# Fitting a minibinder to a DUF4440 protein

The binder covered a mixed surface of helix, strand and loop on a DUF4440 domain-containing protein from Zhenhengia yiwuensis, where hydrophobic patches lay among charged side chains. All structures and effects described here are model predictions, untested by experiment.

Target: MEVEELILTLEERLLNPEVRCSKQQLEELLDGEFVEFCSSGNIYIYDKDKVIDTQINLEVHNWRILDFKIKWISKECILATYMLVKYSMETKKYSLRSSIWRKQDLKWKMIFHQGTKINE

Starting 65-residue binder: GEEEEEEKERIRRFIRALFAIIIFQLREEDMEEAFSILREAEKSKSLSVLKELLRMMEEIDDKYI

The predicted pose of the binder on its target:
């Protein structure tokens, strides 16, 4: 599997509701120092010990990644950029996304994510 | 009717999806409200109430996207 396809798969896992509800799966994908600048202007600082495991019966996937690209920053550091489409029942919302992935112990983990709303 | 019941269940699924996307990032001030919306959506039999709950969850979701 090419690295671009691997990183895309990891980004898609982080959009999976079951993953986002799992302390263990988030820990597999997020660096212990993960920080997100939310598109709202809020800052999220990841604390694995505060993540709550939740069981949700979920069959809906309401997000899609478009225009996915990577750029190697170093041998073990990748910048990923893409557009995210969020589907609600009546509308679509678009945002631009950037993530920094770092390879550690043969595993890629996201250390940074930023979203920017596209207002229409 | 059967169409209305299908629409209610679609709304419940959307509410669950929105909650699942934001749950690990929720601040304490939004946590109680988000769980309350989820619980009410699972219990409610009213289409109009479910639509209102969806709007409320969408407002919380917008804080984290």

Each mutant was made from, and compared with, the best design so far, called the reference. All edits were to the binder.

## 1. A20E/I65K

Binder Ala20 rested on target Pro17, while the terminal Ile65 touched target Trp63 and hydrogen-bonded through its backbone to target Ser39. The mutant was predicted to bind far less readily and was dropped. It had no reliable placement, so I can only suspect that glutamate crowded the proline or that lysine met nearby positive charge.

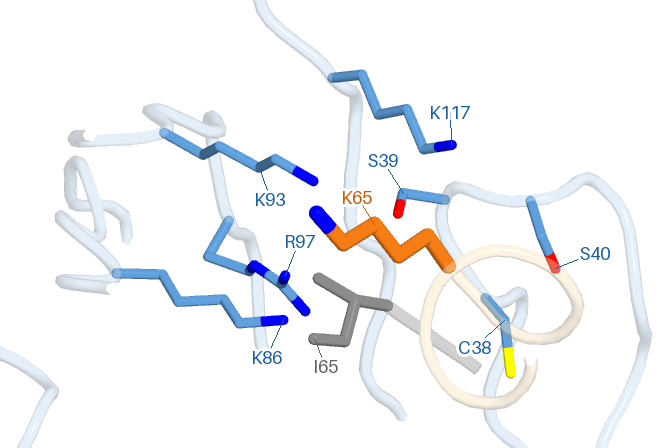
I65K overlaid on the earlier pose near target Ser39, Lys86 and Arg97, with the old side chain gray, the new one orange and target residues blue. These views use one predicted model apiece and draw its polar contacts as dashes; a bond that most other predictions lack is treated as absent in the text.

## 2. I21M/I65T

Binder Ile21 lay against target Arg20 and Trp63, and binder Ile65 against target Ser39 and Trp63. Under these edits, predicted binding was better, and the mutant became the reference. Met21 also reached target Leu15, and Thr65 added a backbone hydrogen bond to target Arg97. Methionine's reach or a more polar terminus could each have helped.

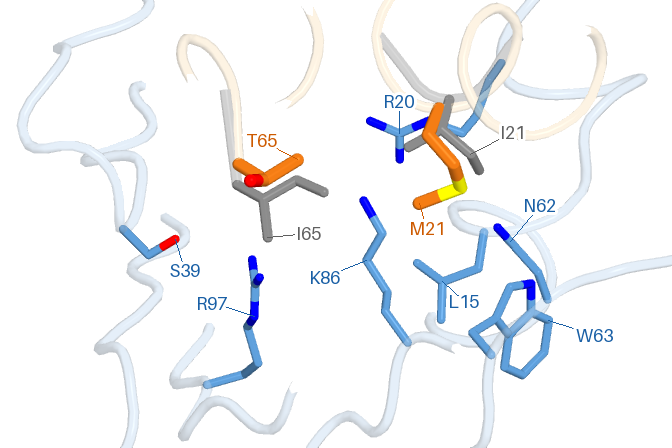
I21M and I65T among target Leu15, Arg20, Ser39, Trp63 and Arg97.

## 3. I11M/M21F

Binder Ile11 grazed target Met89, and binder Met21 contacted target Leu15, Arg20 and Trp63. The computed verdict was neutral, so the reference stood. Met11 settled on Met89, while Phe21 kept Leu15 and Arg20 but lost Trp63, perhaps an even trade.

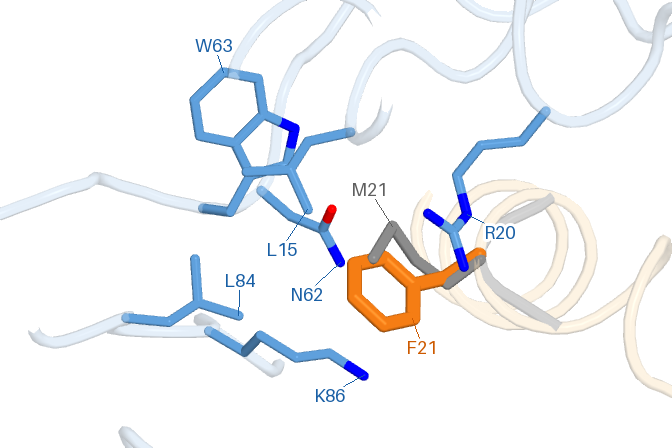
M21F beside target Leu15, Arg20 and Trp63.

## 4. R10K/E58V

Binder Arg10 leaned on target Met89, and binder Glu58 brushed target Ser88 and Met89. The mutant was expected to bind less readily and was discarded. Lys10 made no lasting contact, Val58 only skimmed target Lys93, and binder Leu54 lost Met89. That end of the interface may have loosened.

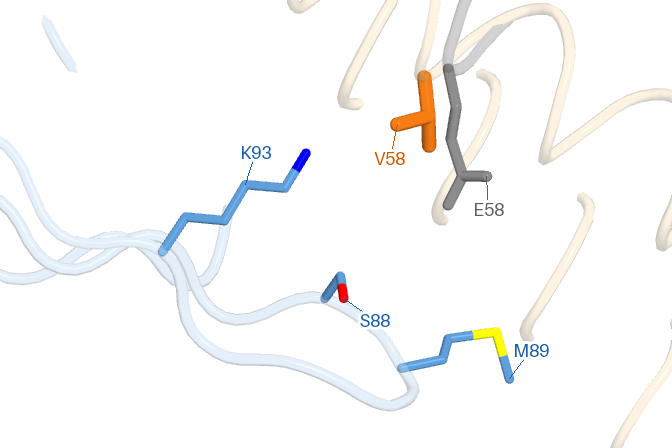
E58V near target Ser88, Met89 and Lys93.

## 5. R10G/L18I

Binder Arg10 again started on target Met89, while binder Leu18 had no persistent partner. Modelled binding was essentially unaffected, and neither edit was kept. Neither new residue engaged the target. Arg10 thus looked dispensable, making E58V the likelier cause of the previous loss.

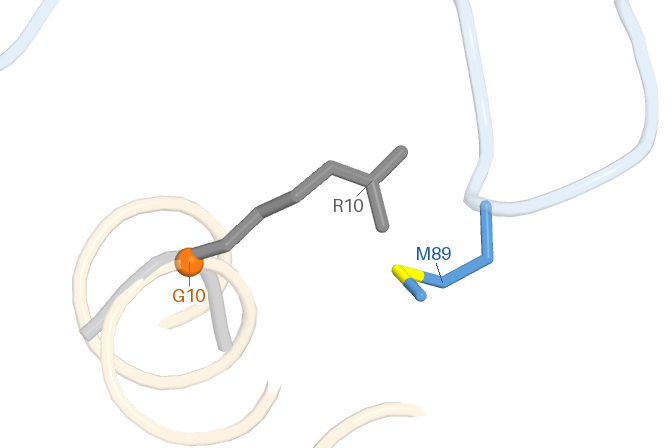
R10G beside target Met89.

## 6. F24H/D62N

Binder Phe24 sat among target Arg20, Leu26, Leu30, Tyr44 and Val51, and binder Asp62 formed a salt bridge with target Lys93. The predicted verdict was a loss, leaving the reference in place. His24 hydrogen-bonded to the Arg20 backbone and touched target Val51 and Ile52, but left the leucines and tyrosine. Asn62 exchanged the salt bridge for a hydrogen bond to target Lys86. Either trade could have been costly.

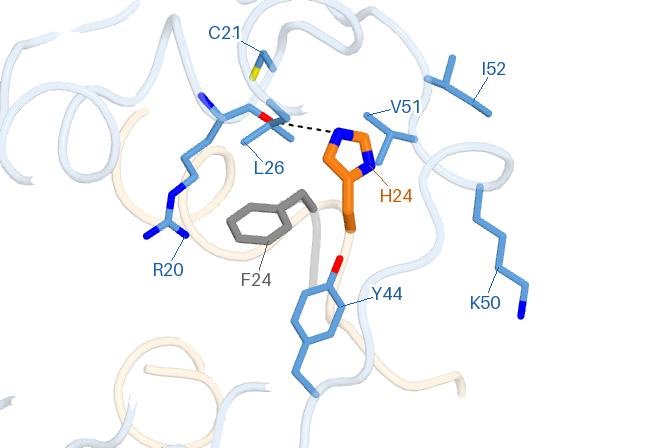
F24H among target Arg20, Leu26, Tyr44, Val51 and Ile52.

## 7. E7V/T65A

Binder Glu7 had no steady partner, and binder Thr65 bonded through its backbone to target Ser39 and Arg97. The mutant was predicted to bind much as before and was set aside. Val7 stayed off the target, and Ala65 retained backbone bonds to both partners, suggesting that the threonine side chain mattered little.

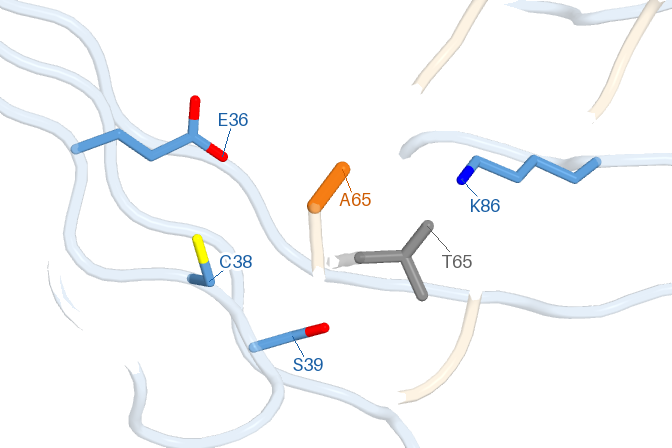
T65A near target Cys38, Ser39 and Lys86.

## 8. R13Y/F24V

Binder Arg13 just reached target Leu58, and binder Phe24 occupied the pocket around target Leu26, Tyr44 and Val51. Under this pair, computed binding was worse, and the reference stayed. Tyr13 lay on Leu58 and hydrogen-bonded to the backbone of target Val60, but Val24 packed against Leu26 alone. Valine was probably too small for the pocket.

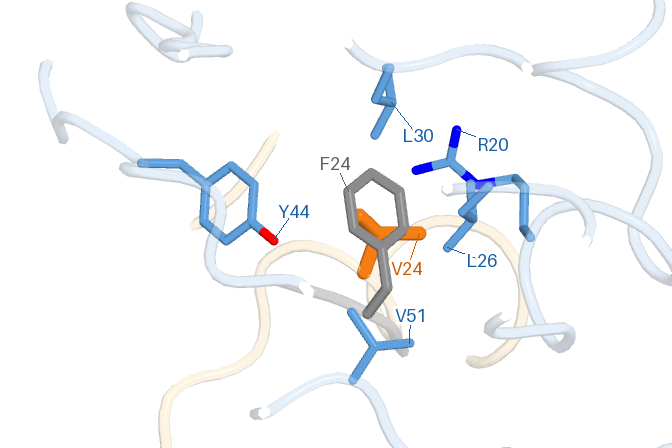
F24V among target Arg20, Leu26, Leu30, Tyr44 and Val51.

## 9. L18M/F24E

Binder Leu18 lacked a regular contact, while binder Phe24 filled its usual pocket. The modelled verdict was a loss, and both edits were dropped. Met18 grazed target Ser88. Glu24 paired with target Arg20 and still touched target Leu26 and Val51, but binder Gln25 lost its hydrogen bond to that arginine. A salt bridge apparently could not replace a large hydrophobic ring.

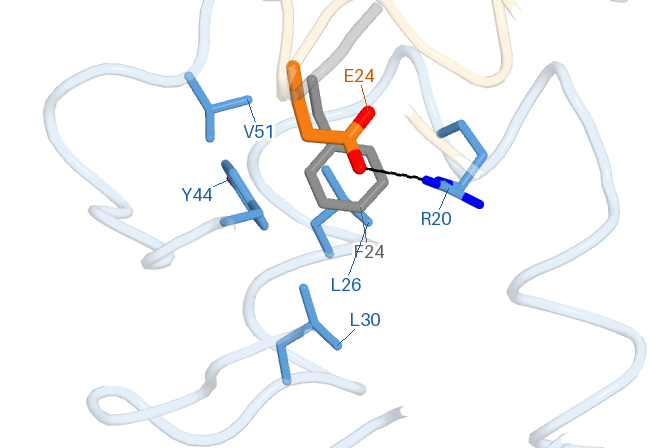
F24E among target Arg20, Leu26, Tyr44 and Val51.

## 10. R16L/Q25K

Binder Arg16 lay on target Ile56 and Leu58 and hydrogen-bonded to the backbone of target Asn57. Binder Gln25 hydrogen-bonded to target Arg20 and Glu36 and rested on target Tyr44. The mutant was predicted to bind far more readily and became the reference. Leu16 kept both hydrophobic contacts, while Lys25 stayed on Tyr44 and formed a salt bridge with Glu36, despite the nearby positive charge of Arg20. The ion pair and the better hydrophobic match were both plausible contributors.

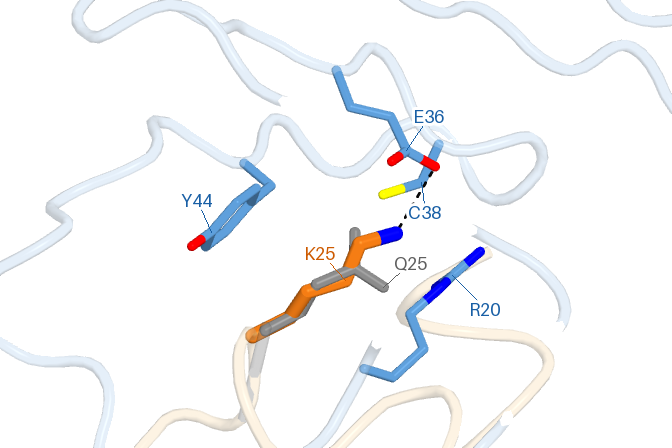
Q25K beside target Arg20, Glu36 and Tyr44.

## 11. A20G/I23K

Binder Ala20 touched target Pro17, and binder Ile23 touched target Thr54. With these edits, predicted binding was better, and both were carried forward. Gly20 made only glancing contacts, while Lys23 hydrogen-bonded to Thr54 and the backbone of target Ile52. Binder Leu18 also gained target Trp63. Lysine probably suited this polar edge, and glycine may have let the helix settle closer.

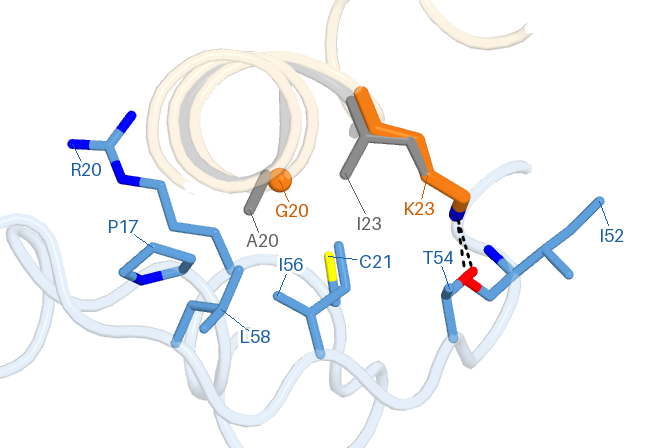
A20G and I23K near target Pro17, Cys21, Ile52 and Thr54.

## 12. D61E/K63H

Binder Asp61 touched target Trp63 and paired with target Lys86, while the backbone of binder Lys63 bonded to target Ser40 and Asn42. The computed verdict was neutral, so the reference held. Glu61 and His63 preserved these interactions, as one might expect when charge and backbone do the work. Binder Asp62 switched from target Lys93 to target Lys117.

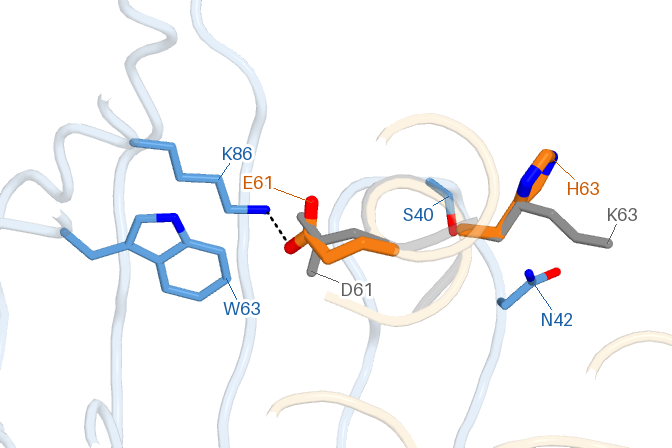
D61E and K63H beside target Ser40, Asn42, Trp63 and Lys86.

## 13. I11A/R27K

Binder Ile11 contacted target Met89, and binder Arg27 skimmed target Asn42. The mutant was expected to bind about as before and was not adopted. Ala11 still reached Met89, and Lys27 had no stable partner. Neither original side chain seemed essential.

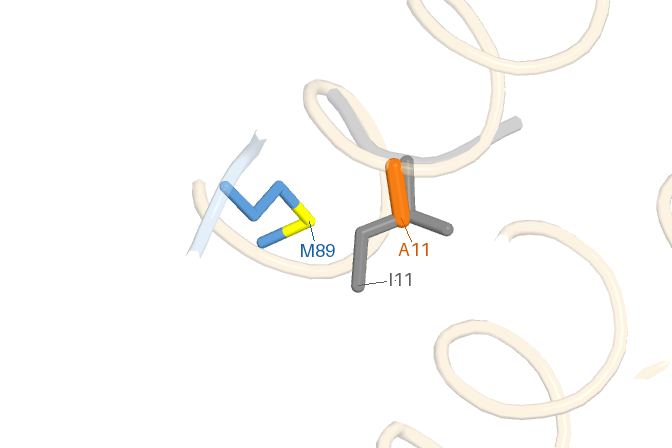
I11A next to target Met89.

## 14. K25E/E58R

Binder Lys25 paired with target Glu36, and binder Glu58 hydrogen-bonded to target Ser88. Under these charge reversals, predicted binding was far worse, and the reference remained. No dependable pose emerged. Glu25 would presumably repel Glu36, though Arg58 could also have clashed with nearby target lysines.

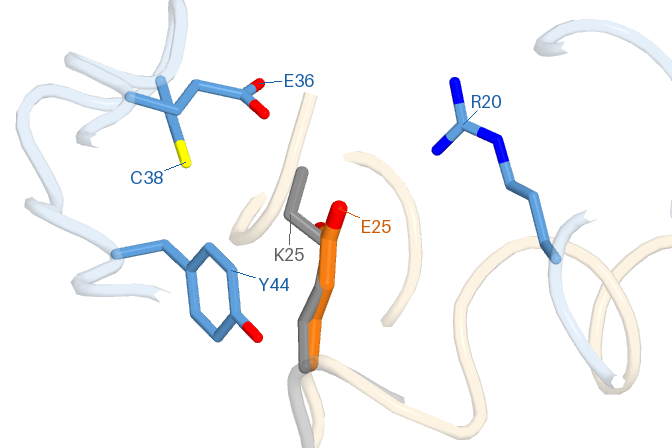
K25E overlaid on the earlier pose near target Arg20, Glu36 and Tyr44.

## 15. F14L/A17I

Binder Phe14 lay on target Ser88, and binder Ala17 brushed target Pro17 and Leu58. The modelled verdict was neutral, and neither edit was retained. Leu14 made only faint contact, while Ile17 packed against target Leu58 and His61, possibly compensating.

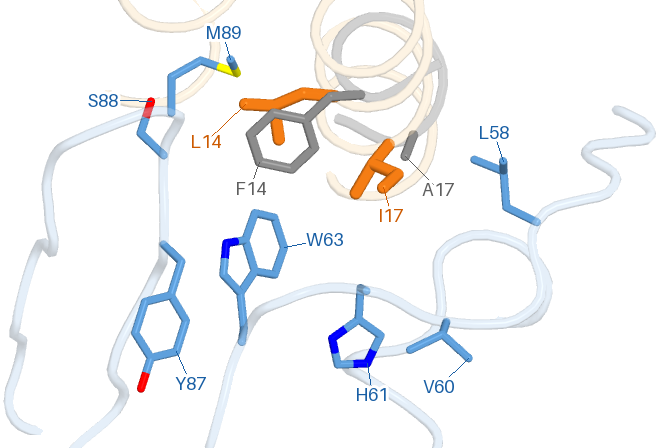
F14L and A17I near target Leu58, His61, Ser88 and Met89.

## 16. K25G/K51Y

Binder Lys25 bridged to target Glu36 and lay on target Tyr44, while binder Lys51 paired with target Glu90. The mutant was predicted to bind far less readily and was discarded. Gly25 scarcely reached Tyr44, and Tyr51 rested on target Met89. Losing both salt bridges was the likely cause, though glycine may also have weakened the helix.

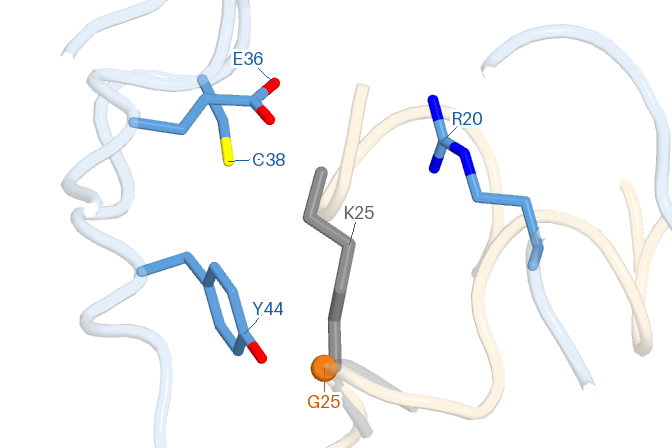
K25G near target Arg20, Glu36 and Tyr44.

## What the target wants

The best design was mutant 11, carrying R16L/A20G/I21M/I23K/Q25K/I65T. It had a confidently modelled interface and was predicted to bind far better than the start.

Final binder: GEEEEEEKERIRRFILALFGMIKFKLREEDMEEAFSILREAEKSKSLSVLKELLRMMEEIDDKYT

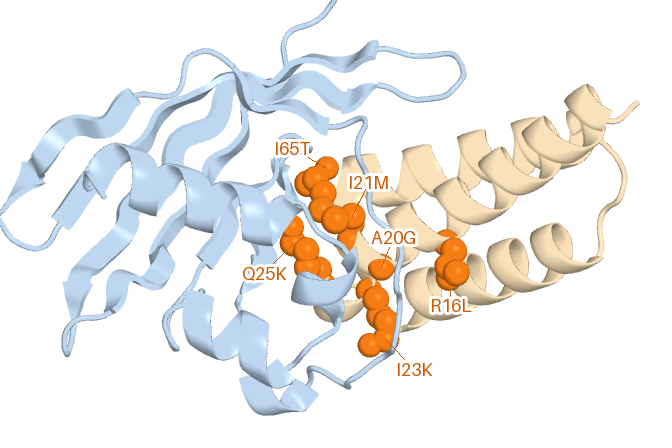
The final complex, with the target pale blue, the binder pale orange and side chains that differ from the start as orange spheres.

Because edits came in pairs, individual assignments remain inferences. The predictions favor a large hydrophobic ring at binder position 24, against target Leu26, Tyr44 and Val51, and lysine at binder position 25, facing target Glu36. Along the same binder helix, they favor leucine at 16 on target Leu58, a tiny residue at 20, a bulky hydrophobe at 21 reaching target Leu15, and a hydrogen-bond donor at 23 for target Thr54.

On the binder's last helix, they support keeping Lys51 opposite target Glu90, Glu58 beside target Ser88, and acids at 61 and 62 for target Lys86 and Lys93. Binder positions 63 and 65 bonded mainly through the backbone and tolerated some variation, as did the side chains at 10 and 11.

The changes to avoid, on these predictions, are a small or polar residue at binder position 24, an acid or glycine at 25, and, less certainly, glutamate at 20, lysine at 65 or loss of the acid at 58.